# Mutating a nanobody against the MscS C-terminal domain

The target, from a bacterial protein containing the C-terminal domain of the mechanosensitive channel MscS: MSLLIPIGVSYDSDPDRVEKILVQEAQKAAGEIAGFLKEPPPFVRFIPGFGDSSLNFTLICQIAEYVDQYLVQHELRKRIFKRFKEEGIEIPFPIRTVYLKQAKEQI

The starting binder, a 116-residue nanobody: EVQLVESGGGLVQAGGSLRLSCAASGSISGILAMGWYRQAPGKQRVVVASIFSDGGTQYSNSVKGRFTISRDNAKNTVYLQMNSLKPEDTAVYYCWLYLRTGREYWGQGTQVTVSS

A model of the two together, with the target as the first chain:
């Protein structure tokens, strides 16, 4: 059964690089996390894509049973966070676009 | 081929509510996601809300708590309940459908105008 994991990154990020990193981490984790299936292999889509303050990806994984989602999500999010930190990929803070535009105008 | 038909847009005062509907028809197989995007004049089209095949939902921070996306799987119809509307929600709202094959489809768009 499919597990869909949303991942958001700052607009400064390179989408191709983000996709590559996400696929690499998911493929490594599929050999190591119980219930995370290697086949079909995990993949990434740039959807829903452009948001208010982030580039939004979806990581599609296959898991053996419904309950495996909790361990797989937990472990995979930790691995992704560590790898993004190592690679300098920024996870955006929730900020409003109007606030940023107002700050520029006030200077 | 897939066709998306939006309805429910219009003019509403700030603080009001609207409900958007989008019915998908045609040769539909393997829906991965459906959603709503919006585009204000002179701005990029951006995602507002999405609903995935596993039932998971996502919202932009600007609409979180005010908008609710839902889906009727039997009808291949997605809805957007928009509450506490603000003038900055004024945009053309587009229905979106994404298949597991990577094919995506867009509606024609429906205008939502929120007056102060």
């Amino acid at each position: 059964m499919s597990l869909l994991i949303p991942i958001g990154v700052s607009y400064d990020s390179d989408p191709d690089r983000v996709e590559k990193i996400l696929v690499q981490e998911a493929q490594k984790a599929a050999g190591e996390i119980a219930g995370f299936l290697k086949e079909p292999p995990p993949f990434v889509r740039f959807i829903p894509g452009f948001g208010d303050s982030s580039l939004n990806f979806t990581l599609i994984c296959q898991i053996a049973e419904y309950v495996d989602q909790y361990l797989v999500q937990h472990e995979l999010r930790k691995r992704i966070f560590k790898r993004f930190k190592e690679e300098g990929i920024e996870i955006p803070f929730p900020i409003r676009t109007v606030y940023l535009k107002q700050a520029k105008e006030q200077i | 081929e897939v066709q998306l038909v939006e309805s429910g847009g219009g003019l509403v005062q700030a603080g009001g509510s609207l409900r958007l509907s989008c019915a998908a028809s045609g040769s539909i197989s393997g829906i991965l996601a459906m959603g709503w995007y919006r585009q204000a004049p002179g701005k990029q089209r951006v995602v507002v809300a999405s609903i995935f095949s596993d039932g998971g939902t996502q919202y932009s921070n600007s609409v979180k708590g005010r908008f609710t996306i839902s889906r009727d799987n039997a009808k291949n119809t997605v809805y957007l309940q928009m509450n506490s509307l603000k003038p900055e929600d004024t945009a053309v709202y587009y229905c979106w459908l994404y298949l597991r094959t990577g094919r995506e489809y867009w509606g024609q768009g429906t205008q939502v105008t929120v007056s102060s």

The site spans target strands carrying Leu4, Pro6, Phe43 and Arg45, a loop running from Ile47 to Ser53, and helical residues including Tyr66 and Gln69. At the outset, the nanobody's framework lies along that loop, CDR2 reaches the strands, and all three CDRs meet target Ile47.

Residues are numbered sequentially along each chain, not by an antibody scheme. Every structure and binding effect here is computed rather than measured. Each step mutates the working design, meaning the best one so far.

## Step 1: Phe52→Tyr and Asp54→Leu

Q: If I introduce Phe52→Tyr and Asp54→Leu, does predicted binding go down?

A: No, it goes up, and both CDR2 mutations are kept. Phe52 lies against target Leu4, Ile47 and Thr58, whereas Tyr52 meets Leu4 and Pro6. Position 54 leaves target Leu4 for Leu3, Tyr66 and Gln69, a patch that plausibly suits a nonpolar side chain. Elsewhere, binder Asn61 gains a hydrogen bond to target Ser53, while binder Leu32 loses target Ile47.

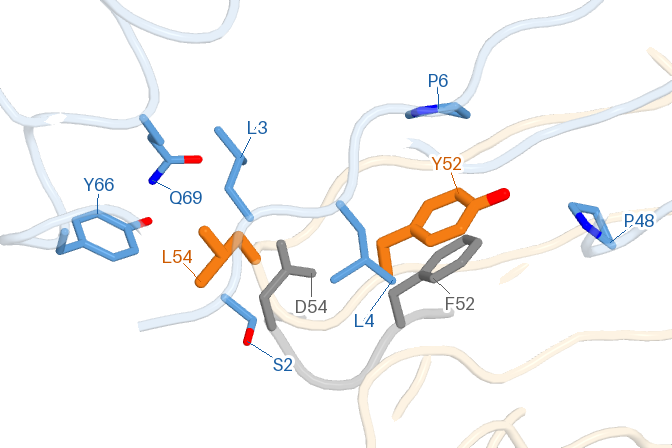
Phe52→Tyr and Asp54→Leu, with old side chains in gray, new ones in orange, and target residues including Leu3, Leu4, Pro6 and Tyr66 in blue. These views use one predicted model apiece and draw its polar contacts as dashes; the text follows the consensus of the predictions, so the two can differ.

## Step 2: Leu32→Trp

Q: Would Leu32→Trp be expected to raise or lower binding?

A: Lower it, most likely by a lot, so leucine stays. This CDR1 residue rests on target Leu4, and with tryptophan the nanobody cannot be placed reliably. The larger ring may be hard to accommodate in this design.

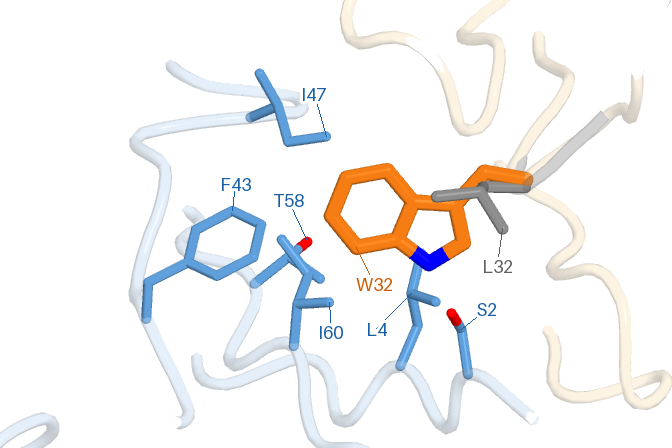
Leu32→Trp laid onto the working design's pose, near target Ser2, Leu4, Phe43 and Ile60.

## Step 3: Gly56→Thr and Gly102→Asp

Q: Which is predicted to bind more strongly, the working design or the variant with Gly56→Thr and Gly102→Asp?

A: The variant appears stronger and takes over. Neither glycine has a lasting contact with the target. Now Asp102 in CDR3 forms a salt bridge with target Arg45, Thr56 in CDR2 grazes target Pro6, and binder Glu104 reaches target Ile47. The charge pair is an appealing explanation, but the two mutations cannot be credited separately.

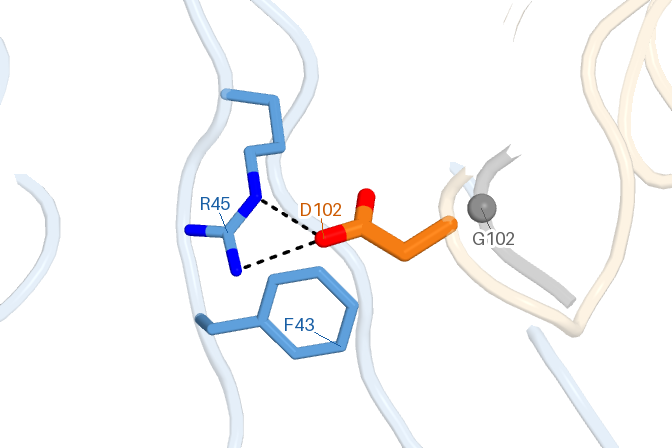
Gly102→Asp beside target Phe43 and Arg45.

## Step 4: Leu32→Trp

Q: With Thr56 and Asp102 in place, what does Leu32→Trp do to predicted affinity?

A: Raises it, and Trp32 joins the working design. Where leucine reaches only target Leu4, tryptophan spreads across Ser2, Leu4, Phe43 and Ile60 and hydrogen-bonds to Ser2. Binder Thr56 also settles onto target Pro6. A broad ring with a polar NH suits this mostly greasy patch. The contrast with step 2 suggests that the intervening mutations steady a pose in which it fits.

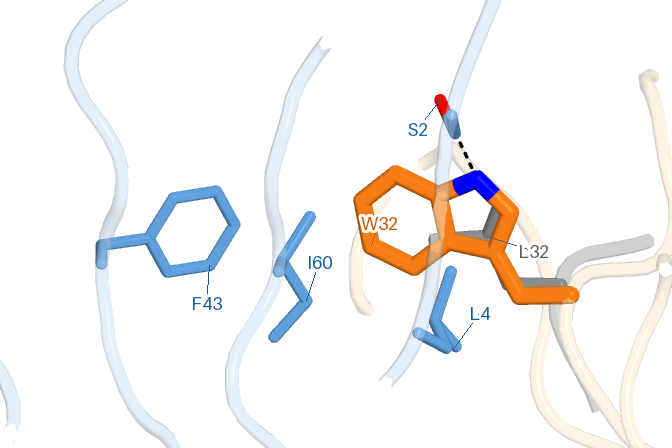
Leu32→Trp among target Ser2, Leu4, Phe43 and Ile60.

## Step 5: Leu54→Ser and Tyr98→Glu

Q: Do Leu54→Ser and Tyr98→Glu affect how the nanobody binds?

A: They seem to: predicted binding weakens sharply, and neither is kept. Leu54 normally covers target Leu3, Tyr66 and Gln69, while Tyr98 in CDR3 covers target Leu4 and Ile47. The variant has no dependable pose, perhaps because small or charged side chains cover these surfaces poorly.

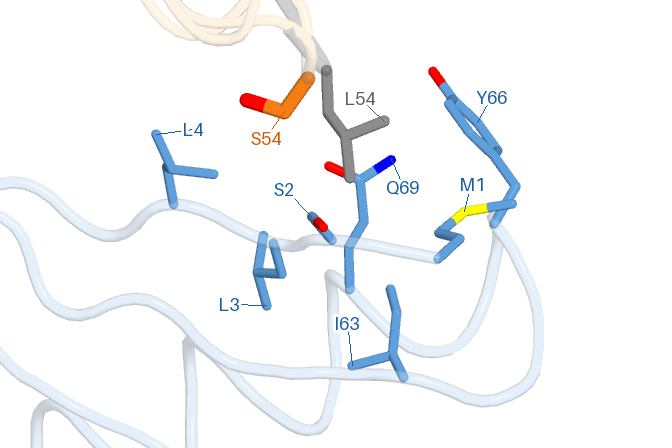
Leu54→Ser laid onto the working design's pose, near target Leu3, Tyr66 and Gln69.

## Step 6: Tyr98→Pro and Asp102→Leu

Q: Is the variant with Tyr98→Pro and Asp102→Leu a stronger binder?

A: No, it is predicted to be far weaker and is dropped. No convincing complex emerges. Proline removes the ring facing target Leu4 and Ile47 and may distort CDR3, while leucine cannot form the salt bridge to target Arg45. Either could be responsible.

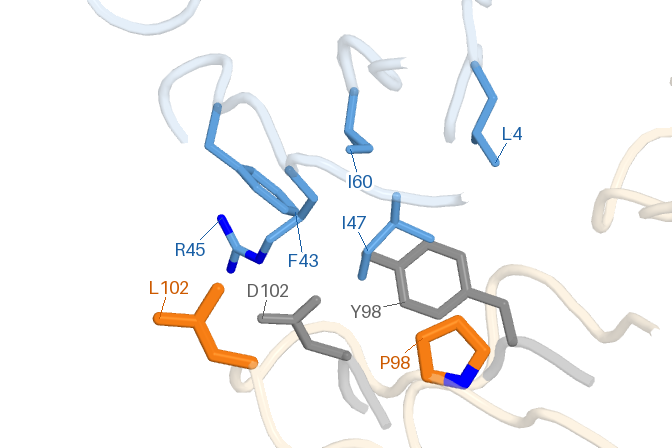
Tyr98→Pro and Asp102→Leu with target Leu4, Arg45 and Ile47.

## Step 7: Tyr52→Gln

Q: If I introduce Tyr52→Gln, does modelled binding go down?

A: Yes, it drops, so Tyr52 stays. Glutamine still touches target Leu4 and adds a hydrogen bond to its backbone, but gives up target Pro6. Binder Thr56 and Trp96 also lose target Pro6 and Pro48, respectively. The new bond apparently does not repay the lost packing.

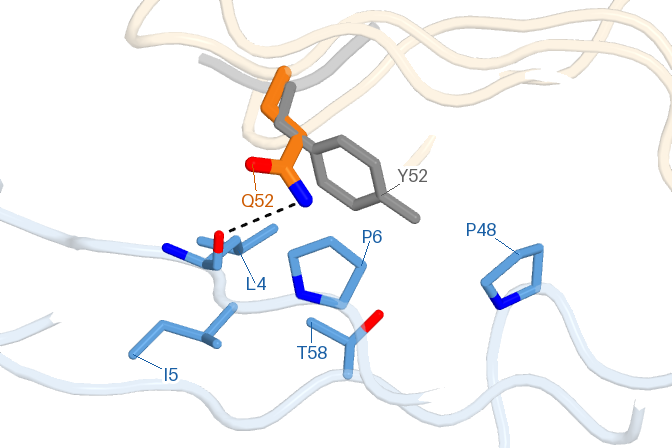
Tyr52→Gln beside target Leu4, Pro6 and Pro48.

## Step 8: Tyr98→Asp

Q: Would Tyr98→Asp be expected to raise or lower binding?

A: Lower it, most likely steeply, and the mutation is discarded. The variant's position on the target is uncertain. A short carboxylate is probably a poor substitute for an aromatic ring against target Leu4 and Ile47, whose side chains offer nothing to offset a buried charge.

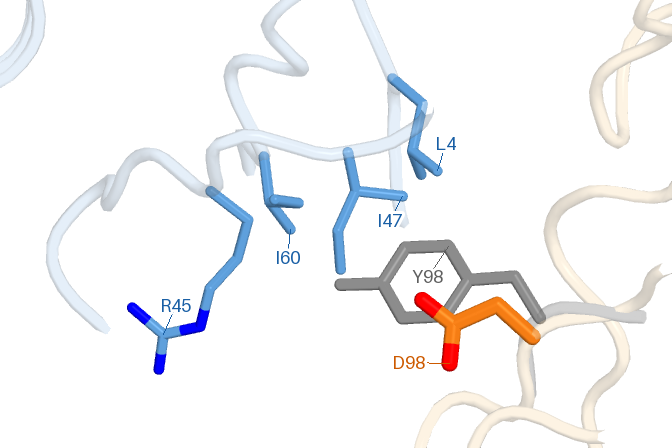
Tyr98→Asp laid onto the working design's pose, near target Leu4 and Ile47.

## Step 9: Leu54→Lys and Tyr98→Ser

Q: Rank Leu54→Lys plus Tyr98→Ser against the working design: which binds more strongly?

A: The working design, by a wide predicted margin, so it stands. Lysine brings charge to the patch around target Leu3, and serine is probably too short to span target Leu4 and Ile47. With no trustworthy pose, both explanations remain inferences.

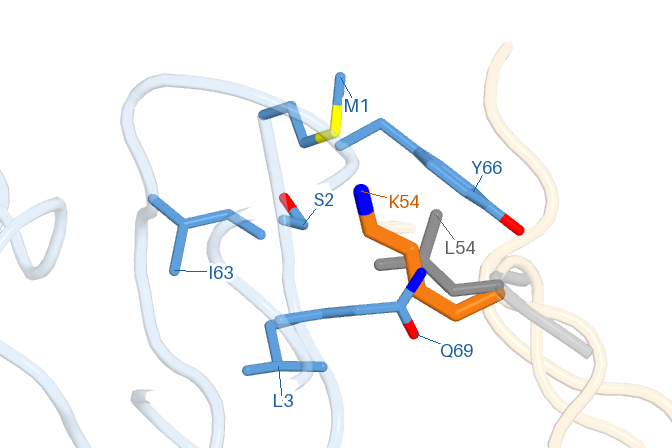
Leu54→Lys laid onto the working design's pose, near target Leu3, Tyr66 and Gln69.

## Step 10: Leu54→Asp

Q: What does Leu54→Asp do to computed affinity?

A: Lowers it, so Leu54 remains. Restoring the original aspartate trades packing against target Leu3, Tyr66 and Gln69 for a light brush with Gln69 and Gln73. Binder Trp32 also loses its hydrogen bond, Thr56 leaves target Pro6, and Tyr98 leaves target Leu4. Leucine seems to help seat the surrounding interface.

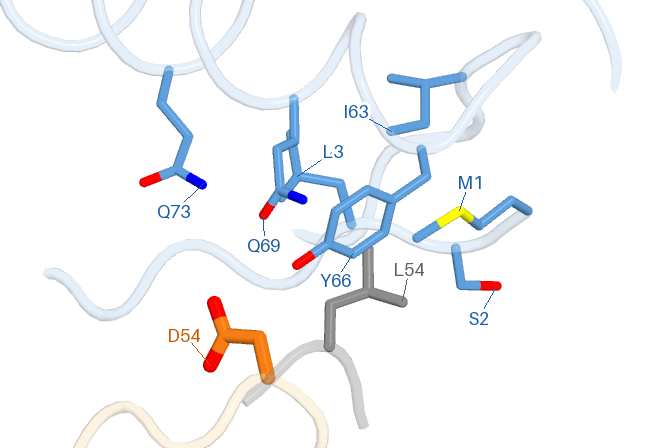
Leu54→Asp with target Leu3, Tyr66, Gln69 and Gln73.

## Step 11: Tyr52→Phe and Leu54→Asp

Q: Does combining Tyr52→Phe with Leu54→Asp affect binding?

A: It seems to: predicted binding weakens greatly, and the pair is rejected. Phe52 meets target Ile47 instead of Leu4 and Pro6, and Asp54 moves to target Leu4. Binder Trp32 and Thr56 lose target Ser2 and Pro6, respectively. The drop exceeds that for Leu54→Asp alone, suggesting that Tyr52's hydroxyl matters, though it has no modelled hydrogen bond to the target.

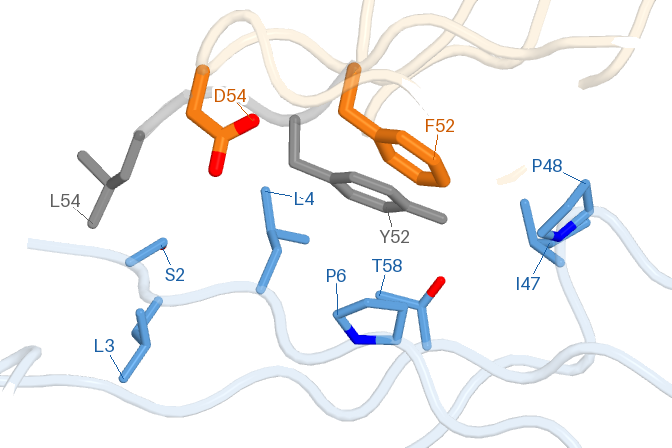
Tyr52→Phe and Leu54→Asp with target Leu3, Leu4, Pro6 and Ile47.

## Step 12: Leu54→Asp and Gln58→Glu

Q: Do Leu54→Asp and Gln58→Glu make a stronger binder?

A: No, the prediction is a weaker one, and neither carries forward. Glu58 in CDR2 keeps glutamine's contact with target Pro6, but Asp54 only skims target Gln69. Binder Trp32, Thr56 and Tyr98 suffer the same losses as in step 10, so aspartate alone could account for the result.

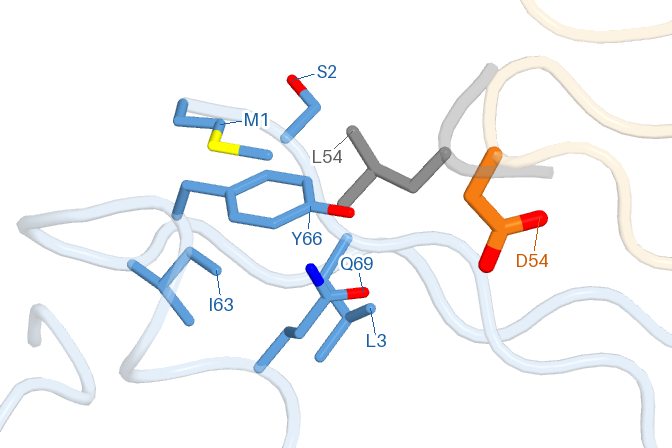
Leu54→Asp beside target Leu3, Tyr66 and Gln69.

## Step 13: Gln58→Trp and Tyr98→Leu

Q: If I introduce Gln58→Trp and Tyr98→Leu, does predicted binding go down?

A: Yes, it drops a long way, and the working design stands. Trp58 adds target Asn56 to its Pro6 contact, while Leu98 holds target Ile47 but misses Leu4. Binder Leu54 picks up target Met1, and binder Ser62 loses a backbone hydrogen bond to target Asp52. This step alone cannot assign the blame.

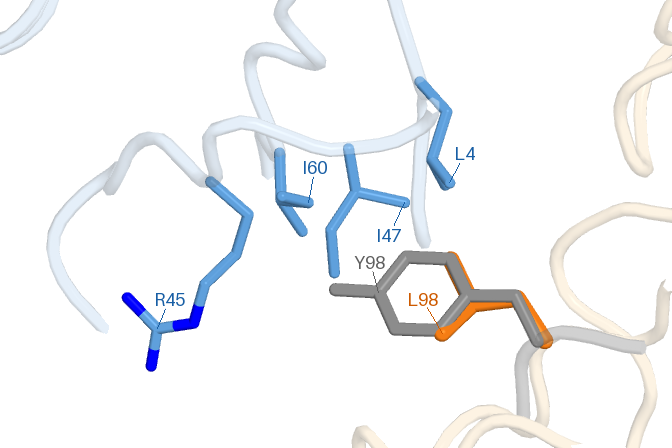
Tyr98→Leu with target Leu4, Arg45, Ile47 and Ile60.

## Step 14: Gln58→Tyr and Tyr98→Phe

Q: Would Gln58→Tyr with Tyr98→Phe be expected to raise or lower binding?

A: Lower it, most likely, so both are set aside. Phe98 preserves the contacts with target Leu4 and Ile47. Tyr58 leaves target Pro6 to hydrogen-bond with target Asn56, and binder Leu54 gains target Met1. These contacts do not clearly explain the decline.

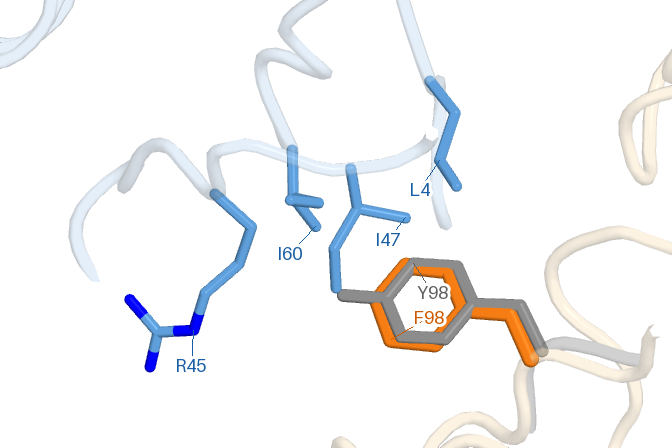
Tyr98→Phe beside target Leu4 and Ile47.

## Step 15: Tyr52→Trp

Q: Which binds more strongly, the Tyr52→Trp variant or the working design?

A: The working design is predicted to be much stronger and is retained. Tryptophan keeps target Leu4 but exchanges Pro6 for Pro48. Binder Leu54 comes away from target Leu3 and Gln69, and Trp32 loses its hydrogen bond to target Ser2, as though the extra bulk displaces its neighbours.

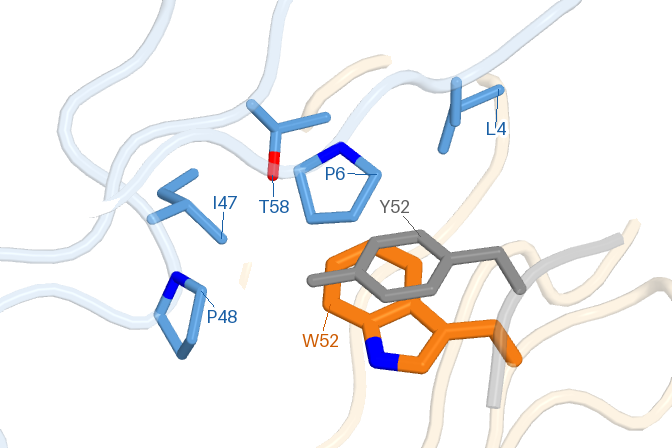
Tyr52→Trp among target Leu4, Pro6, Ile47 and Pro48.

## Step 16: Tyr52→Asp and Glu104→Asp

Q: What do Tyr52→Asp and Glu104→Asp do to predicted affinity?

A: They lower it severely and are not kept. Asp52 loses target Pro6 and hardly reaches Leu4, while the shortened Asp104 in CDR3 lets go of target Ile47. The nanobody shifts, taking its Leu54 off target Leu3 and Gln69 and its Thr56 off target Pro6. Lost reach at either position may contribute.

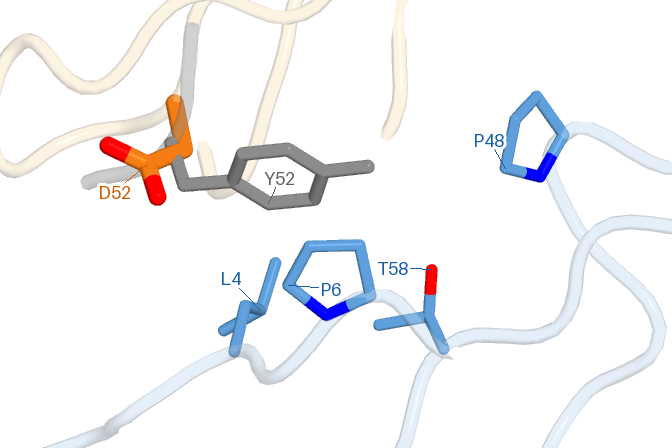
Tyr52→Asp with target Leu4, Pro6, Pro48 and Thr58.

## Step 17: Tyr98→Gly

Q: Does Tyr98→Gly affect how the nanobody binds?

A: It seems to: modelled binding weakens drastically, so tyrosine stays. No reliable pose is found. Glycine adds no charge, which suggests that losing the ring over target Leu4 and Ile47 is costly in itself, although a floppier CDR3 could also play a part.

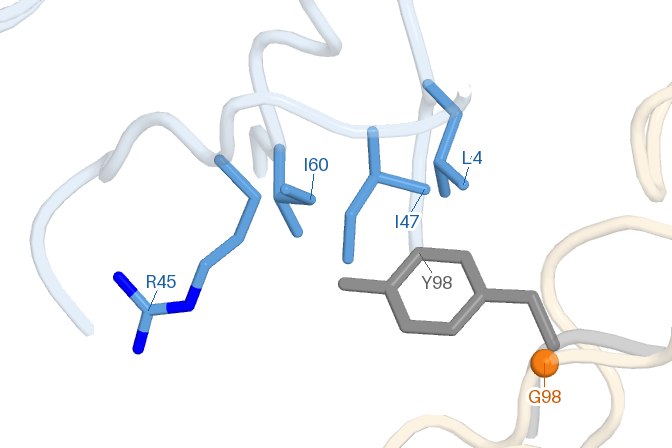
Tyr98→Gly laid onto the working design's pose, near target Leu4 and Ile47.

## Step 18: Gln58→Trp

Q: Is the Gln58→Trp variant a stronger binder?

A: No, it is predicted to bind about as well, and Gln58 remains. Tryptophan swaps target Pro6 for Asn56 while binder Leu54 gains target Met1, apparently an even trade. That points to Tyr98→Leu as the main cause of the loss in step 13.

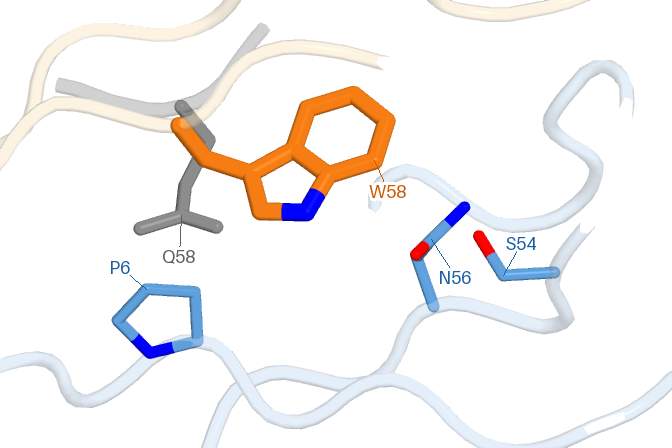
Gln58→Trp beside target Pro6, Ser54 and Asn56.

## Step 19: Trp32→Leu and Thr56→Phe

Q: If I introduce Trp32→Leu and Thr56→Phe, does predicted binding go down?

A: Yes, it drops sharply, and neither is adopted. Leu32 retains target Leu4 but gives up Ser2, Phe43 and Ile60. Phe56 leaves target Pro6 for a glancing contact with Gln73, and binder Trp96 loses target Pro48. Step 4 suggests that removing tryptophan explains some of this, but phenylalanine's share is unknown.

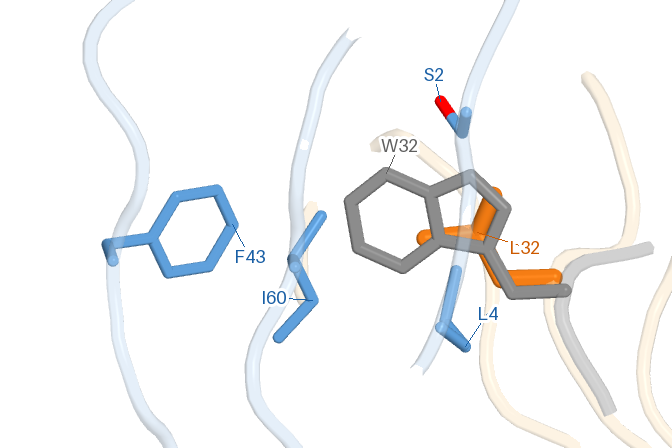
Trp32→Leu with target Ser2, Leu4, Phe43 and Ile60.

## The final design and what the target wants

The best design overall comes from step 4: EVQLVESGGGLVQAGGSLRLSCAASGSISGIWAMGWYRQAPGKQRVVVASIYSLGTTQYSNSVKGRFTISRDNAKNTVYLQMNSLKPEDTAVYYCWLYLRTDREYWGQGTQVTVSS

It carries Leu32→Trp, Phe52→Tyr, Asp54→Leu, Gly56→Thr and Gly102→Asp, and is predicted to bind far better than the start, with a confidently modelled interface.

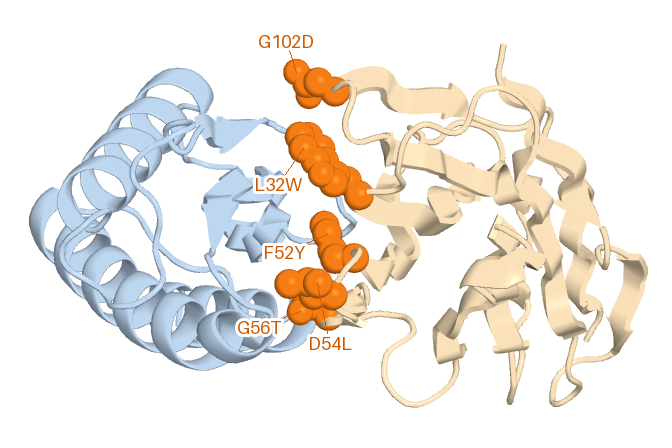
The final complex, with the target in pale blue, the binder in pale orange, and side chains that differ from the start as orange spheres.

The predictions favor a cluster of binder aromatics around target Leu4: Trp32 extending to target Phe43 and Ile60, Tyr52 to target Pro6, and Tyr98 to target Ile47. They also favor nonpolar leucine at binder position 54, against target Leu3 and Tyr66.

Binder Thr56 on target Pro6 and binder Asp102 opposite target Arg45 help as a pair, and Trp32 pays off only once they are present. The framework, never mutated here, holds the target loop through binder Tyr37, Val46, Val47, Asn61 and Ser62. Binder position 58 looks more tolerant, accepting glutamine or tryptophan.

The predictions argue against aspartate at binder position 54 and against shrinking, charging or removing the ring at 98, where even leucine seems inadequate. At 52, both glutamine and tryptophan fall short of tyrosine, so neither an extra hydrogen bond nor extra bulk appears to make up for a side chain that fits.